# Side-chain changes in a minibinder against quinol monooxygenase YgiN

A loop proline, flanked by leucines and lying near an acidic stretch of helix, marks the site studied here on quinol monooxygenase YgiN from Nocardioidaceae. The binder is an 85-residue helical miniprotein. All structures and binding outcomes below come from computation, and none has been measured.

Target sequence: MTVIRSVLRLKPRPDGDGEVLDFYERHAILARALADGGCAGAELHVRVPQRDEVVVTALWHSVADYQEWTVSSARASYADDLEELLAPESLPLGSGDLYEVVVSMSGADA

Starting binder sequence: NNHHLSEATRQRIRQLIANLARLIRLYHRLMGWREEAQEEAEASEGDEEQHQYYREAAEARERAADATLEQIEETIRMIQALLQQ

In silico complex, binder last:
Amino acid sequence: MTVIRSVLRLKPRPDGDGEVLDFYERHAILARALADGGCAGAELHVRVPQRDEVVVTALWHSVADYQEWTVSSARASYADDLEELLAPESLPLGSGDLYEVVVSMSGADA
Amino acid sequence: NNHHLSEATRQRIRQLIANLARLIRLYHRLMGWREEAQEEAEASEGDEEQHQYYREAAEARERAADATLEQIEETIRMIQALLQQ
């Protein structure tokens, strides 16, 4: 079974102060992806030490499930508002990069 | 020519059309923001640091507009492909 990881990199506007992170929480975006798509897991990250880039990752059962999420009405409901918080290099809000998970290991499995 | 399309395919097309509308709105916003940055750059030619800031902002907004146009074209191609099924 193939597992797909999506990686979406979001650069906030320079005068933003945590606005993208707050937006993801207020709109429960990760929970909506888990509920409305073929999503098996999701994480929200901020770059260290600069904290000047947000990275959204998620696991999908297939590329098709991710593609359905990217055009879904759930995503469309907030996309315009999220784009207002982003620097130009993160526009348009679109597909992230997709990767096939070839190996997955956990410290708990050791 | 959507008389022979499945309901699932019709739903996908509707979602793509909604995304296309969003991208077109974004394109227009970016072109407006680029114009504003260009005007500010022209107004600040006596302040080298401020001038460079606005020139770079205008260029970044133009690159984003070009990327948005590419997504518009791809979305149109996806809709066309589904209509040919």

In the starting model, binder helix 1 sets R22, R25 and R29 against the target's acidic D80, E83 and E84. Binder L23 and L26 meet the target loop around P92, and binder Q15 rests on target V71. Helix 2 covers target P88 with A60, R61 and A64, and target P92 with T68 and Q71. Each mutant is compared with its parent, the best design up to that point. Changes always refer to binder residues.

## Helix 1 and its neighbours

The predicted interaction between the target and the R22->A/L30->I/A64->V mutant suffers severely. In the parent, R22 lies against target A79, forms a salt bridge with E83 and hydrogen-bonds to the L93 backbone. L30 grazes target L91, and A64 sits on P88. Alanine cannot replace the polar bonds of arginine, but the mutant has no reliable docked model and the loss cannot be assigned to one change.

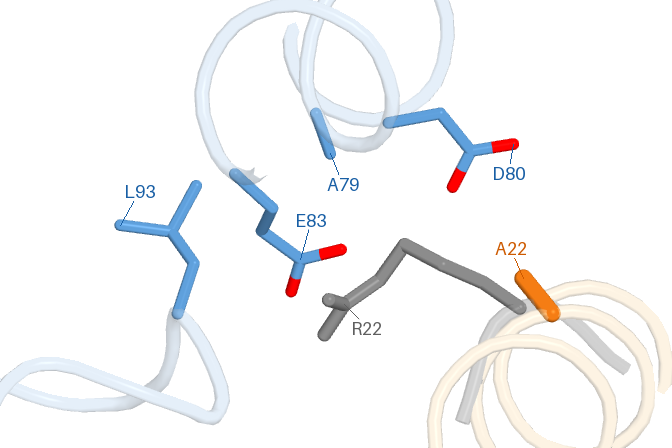
R22->A superimposed on the parent's pose near target A79, D80, E83 and L93, with the old side chain gray, the new one orange and target residues blue. Dashes in these pictures mark polar contacts in a single prediction; the text follows the consensus of the predictions, so the two can differ.

For Q15->L/A60->G, the computed binding call is about level with the parent. Position 15 shifts from target V71 to S72 and S73, while G60 gives up P88 and only brushes E89. Elsewhere, binder R12 gains a salt bridge to target E68 and R22 settles against D80, but L26 loses E83 and A64 loses P88. These gains and losses may cancel, and the parent is retained.

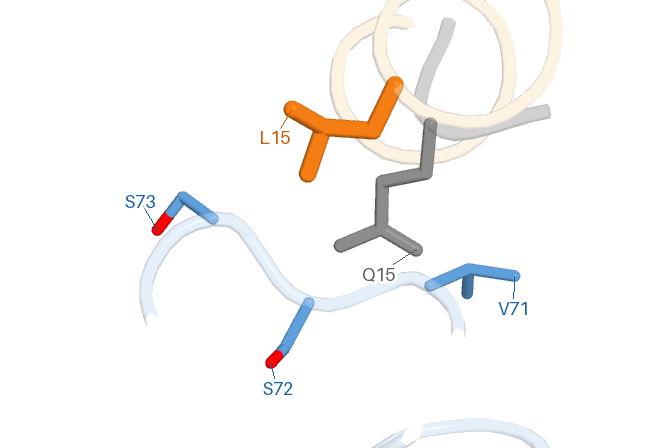
Q15->L with target V71, S72 and S73.

The R22->Q/L26->A mutant is predicted to bind much less tightly than the parent. Glutamine can still donate hydrogen bonds, but lacks the charge that pairs R22 with target E83. Alanine removes most of the L26 side chain, which fills the space between target E83, L91 and P92. Either loss could explain why no dependable complex emerges.

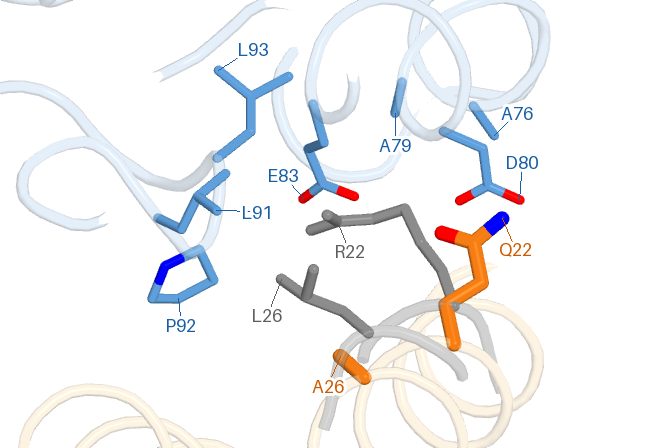
R22->Q/L26->A in the parent's pose, with target A79, D80, E83 and L91 to L93.

In predicted binding, Q15->L/R22->F/L26->A is heavily impaired, and its placement on the target is uncertain. Leucine replaces the glutamine next to target V71, and position 26 is again shortened. The ring at 22 offers nonpolar bulk but no charge for the target's carboxylates, and it does not rescue the combination.

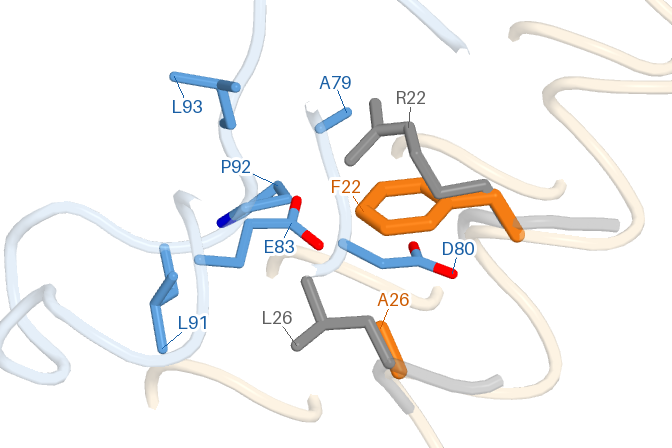
R22->F/L26->A in the parent's pose, with target A79, D80, E83 and L91 to L93.

With R22->L alone, the modelled interaction suffers greatly. No convincing pose remains, and here the effect belongs to one position. Leucine could in principle cover target A79, but it can neither pair with E83 nor bond to the L93 backbone. The site therefore seems to need the reach and charged tip of arginine.

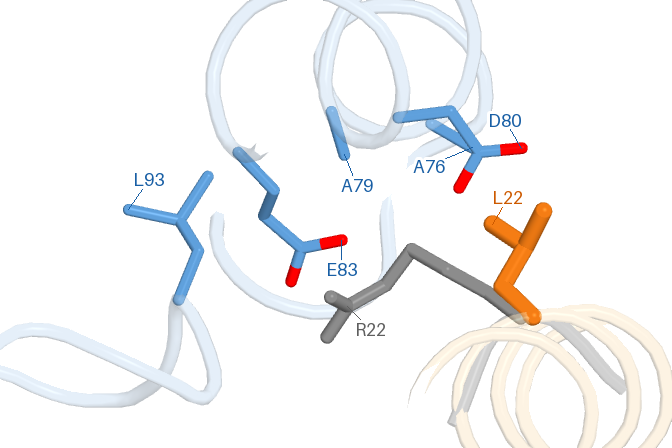
R22->L in the parent's pose, with target A76, A79, D80, E83 and L93.

The computed call for L30->F is binding far weaker than the parent's. L30 makes only marginal contact with target L91, yet replacing it leaves the complex poorly defined. A rigid ring may crowd the target loop or disturb the binder's own helices, so a light contact need not mean spare room.

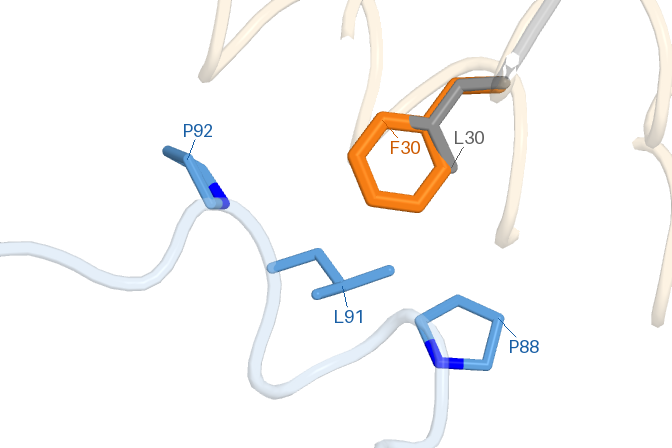
L30->F in the parent's pose, with target P88, L91 and P92.

R29->N/Q71->W is expected to bind far less tightly than the parent, and yields no trustworthy pose. Asparagine is neutral and too short to reproduce the salt bridges from R29 to target E83 and E84. On helix 2, tryptophan adds considerable bulk where Q71 already meets target P92. The two effects are not separated.

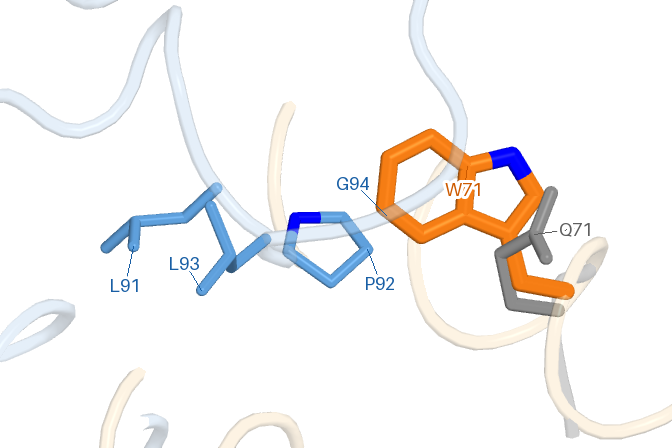
Q71->W in the parent's pose, with target L91, P92, L93 and G94.

Binding of Q15->F/L26->A is predicted to be strongly impaired. An aromatic ring replaces the glutamine on target V71, and the L26 side chain that meets E83, L91 and P92 is cut back. The mutant cannot be placed reliably. Its result matches those of the other A26 mutants, although each also carries another change.

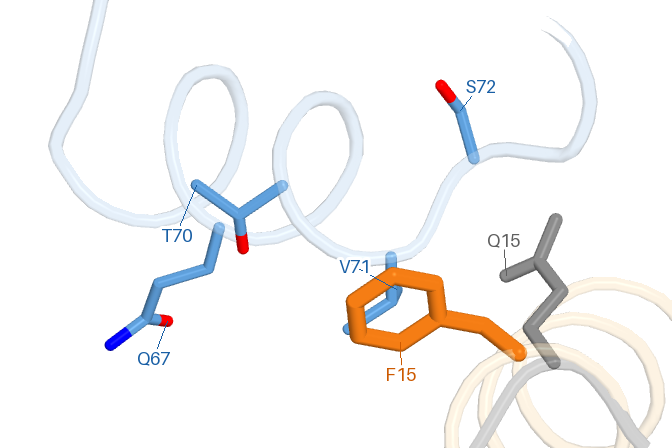
Q15->F in the parent's pose, with target Q67, T70, V71 and S72.

## The proline loop and the rim near V71

The computed interaction of A64->I with the target suffers badly, with no well-defined binding mode. The methyl group of A64 lies directly against target P88. A larger, branched side chain probably holds helix 2 away from the loop, and isoleucine is also less favorable in a helix than alanine.

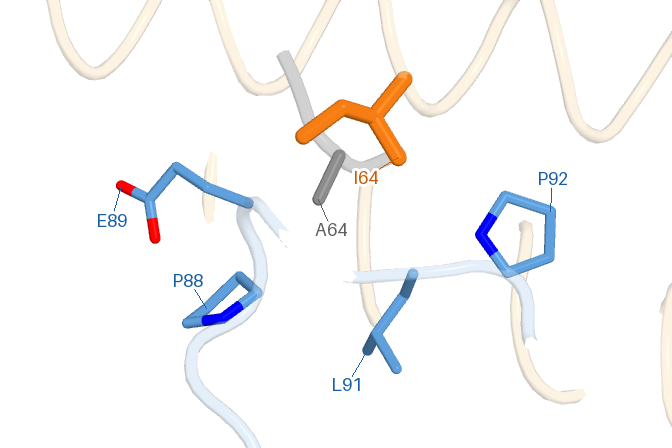
A64->I with target P88, E89, L91 and P92.

L23->V receives a predicted call of essentially unchanged binding. The shorter valine no longer reaches target P92. Binder Q15 also leaves V71, and R22 loses its hydrogen bond to the L93 backbone while gaining contact with D80. That hydrogen bond and the L23 contact thus appear dispensable, which points to charge pairing as the more important role of R22. The change is not adopted.

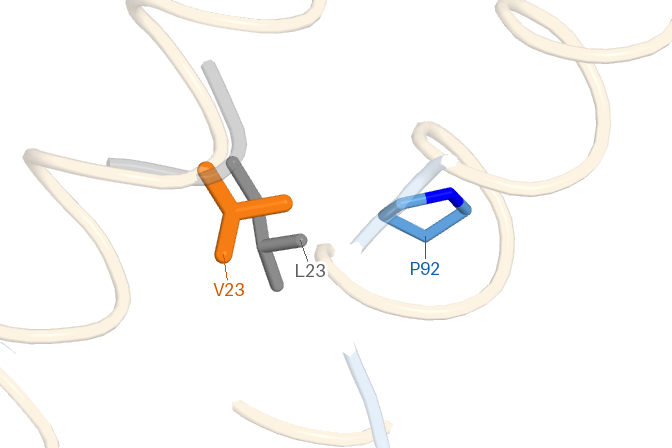
L23->V with target P92.

The R12->M/N19->Q/E74->Q mutant is predicted to bind more tightly and becomes the parent. None of the original residues holds a persistent contact with the target. Afterwards, M12 lightly touches target V71, Q19 skims T70, and Q74 remains out of contact. Methionine is a reasonable partner for a nonpolar valine, but such faint contacts do not fully explain the gain or single out one change.

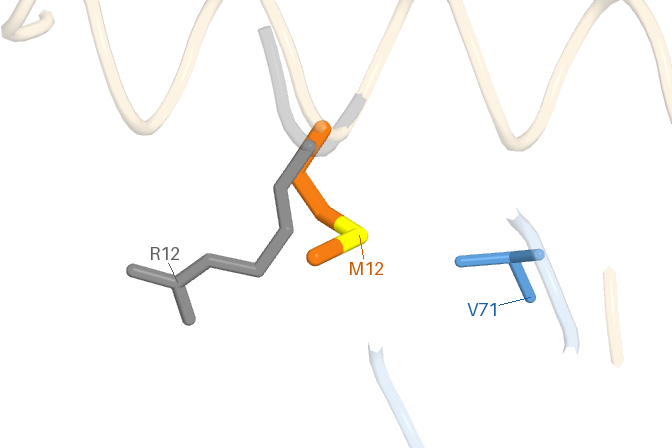
R12->M with target V71.

Modelled binding of A64->I/A67->Y/Q71->W is sharply impaired, and no credible pose is found. All three changes enlarge the face of helix 2 that meets the target loop, where A64 lies on P88, A67 just reaches L91 and P92, and Q71 lies on P92. Crowding is plausible, although I64 alone was enough for a large predicted loss in the earlier parent.

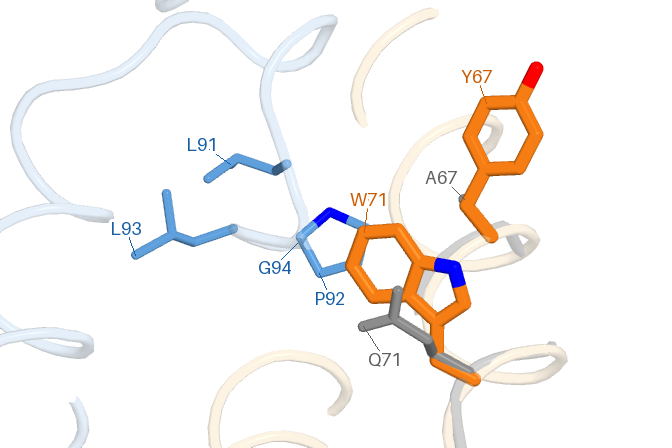
A67->Y/Q71->W in the parent's pose, with target L91, P92, L93 and G94.

The predicted interaction also suffers greatly with T68->F. In this parent, T68 makes only glancing contact with target P92. Aromatic rings often stack well on proline, but this mutant has no dependable docked structure, suggesting that the gap is too narrow for phenylalanine.

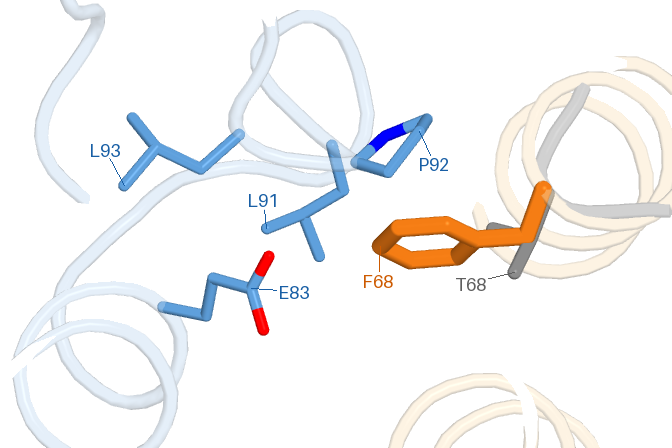
T68->F in the parent's pose, with target E83, L91, P92 and L93.

For Q15->L/L30->V, the computed call is improved binding, and both changes are carried forward. Q15 grazes target V71, S72 and S73, and L15 keeps light contact with V71 and S73. V30, like the leucine before it, just reaches target L91. The clearest difference lies next door, where binder R29 gains a salt bridge to target D80. A smaller residue at 30 may let helix 1 settle against the acidic patch, but neither change is tested alone.

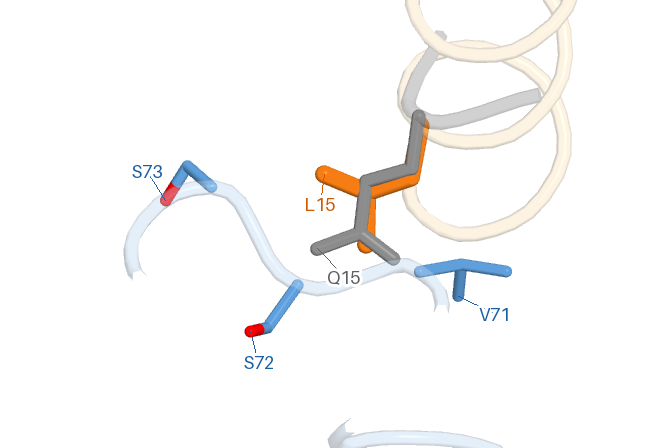
Q15->L with target V71, S72 and S73.

## The acidic patch and the surface around P88

R22->I/R61->I is predicted to bind much less tightly than the parent, without a reliable pose. R22 now lies along target A79 and D80 and forms salt bridges with D80 and E83, which isoleucine cannot do. The second change shortens the side chain covering target P88. Given the R22->L result, the change at 22 could account for the loss, so little can be inferred about I61.

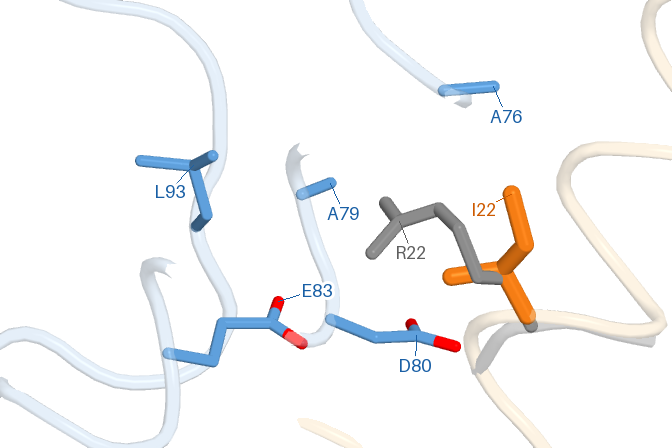
R22->I in the parent's pose, with target A76, A79, D80, E83 and L93.

Computed binding of R29->T is severely impaired. In the parent, R29 forms salt bridges with target D80, E83 and E84 and a hydrogen bond to the D80 backbone. Threonine keeps no lasting target contact, and binder W33, one turn along the helix, loses its hold on E84. A short polar group evidently cannot substitute for a long cation that spans the acidic cluster.

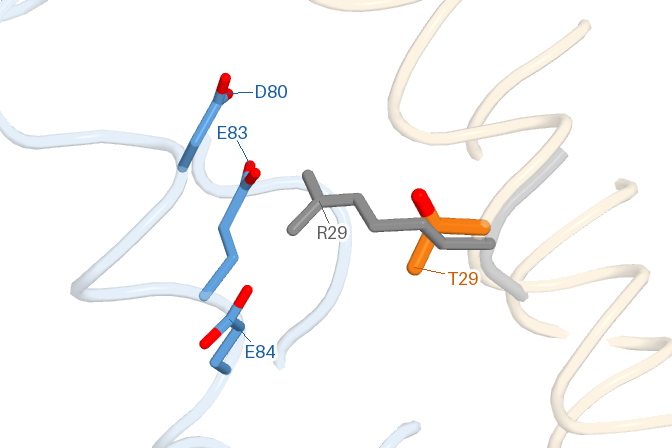
R29->T with target D80, E83 and E84.

The modelled interaction with L15->M/R22->F/R29->G suffers heavily, leaving the binder's position unresolved. Methionine is a conservative replacement at the light contact with target V71 and S73. The other changes strip both arginines from the D80, E83 and E84 patch, and glycine may also loosen helix 1. The lost charge is the likeliest cause.

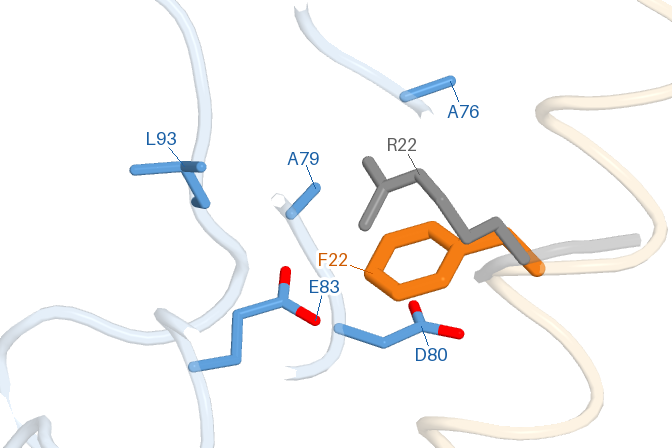
R22->F in the parent's pose, with target A76, A79, D80, E83 and L93.

The predicted call for R61->V/A64->F is greatly weakened binding, with no credible complex. Both original residues rest on target P88. Valine shortens the reach of position 61, while phenylalanine fills a spot where even isoleucine is poorly tolerated. Crowding at 64 is a reasonable inference, but V61 may contribute.

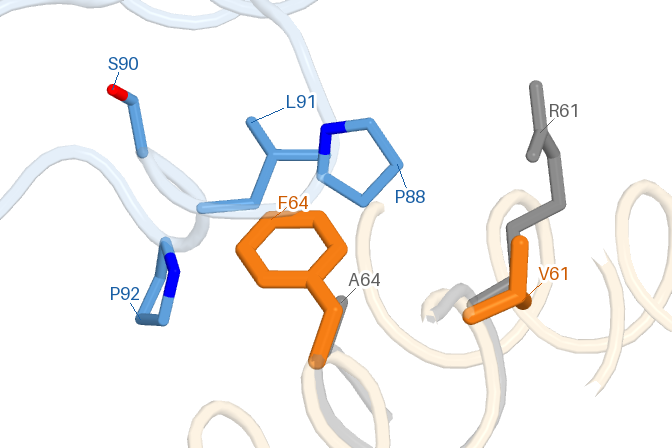
R61->V/A64->F in the parent's pose, with target P88, S90, L91 and P92.

The R61->Y mutant is expected to bind more tightly than the parent and is kept. Tyrosine preserves the contact with target P88 and adds a hydrogen bond to target R13. It also removes a positive charge that lay close to R13 in the starting model. A neutral ring with a polar tip plausibly suits both neighbours, covering the proline and bonding to the arginine.

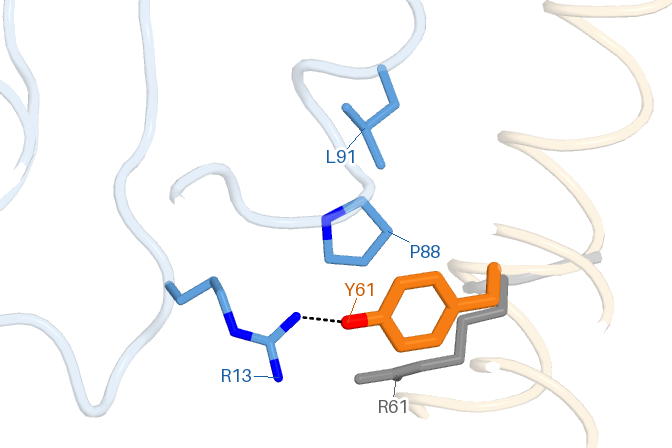
R61->Y with target R13, P88 and L91.

## The resulting interface

The best design carries R12->M/Q15->L/N19->Q/L30->V/R61->Y/E74->Q. Its interface is modelled with confidence, and its predicted binding is far better than that of the starting design.

Final binder sequence: NNHHLSEATRQMIRLLIAQLARLIRLYHRVMGWREEAQEEAEASEGDEEQHQYYREAAEAYERAADATLEQIEQTIRMIQALLQQ

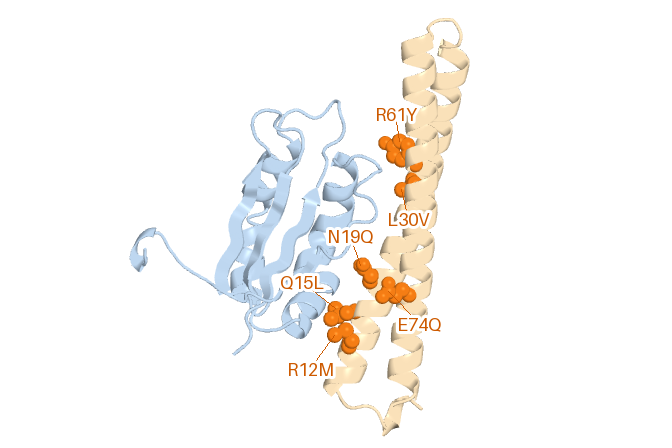
The final complex, with the target pale blue, the binder pale orange and side chains that differ from the start shown as orange spheres.

The predictions favor long, positively charged side chains facing the target's acidic helix. Binder R22 pairs with D80 and E83, and R29 with D80 and E84. Every mutant that replaces either arginine with a neutral residue is predicted to bind far worse. Binder R25 also pairs with D80, and W33 lies against E84 and L91, though neither is varied. Leucine at 26, between target E83 and P92, appears worth keeping, although it is never changed alone.

Along the target's proline loop, the models favor a close fit with modest side chains: A60 and A64 on P88, Q71 on P92, threonine at 68, and valine or leucine at 30. Phenylalanine at 30 or 68 and isoleucine at 64 are best avoided, and the evidence against bulk at 67 and 71 comes only from combined changes. Position 61 does accept a ring, with tyrosine preferred to arginine beside target P88 and R13. At the rim near target V71, the predictions are consistent with nonpolar residues such as M12 and L15, each adopted only together with other changes.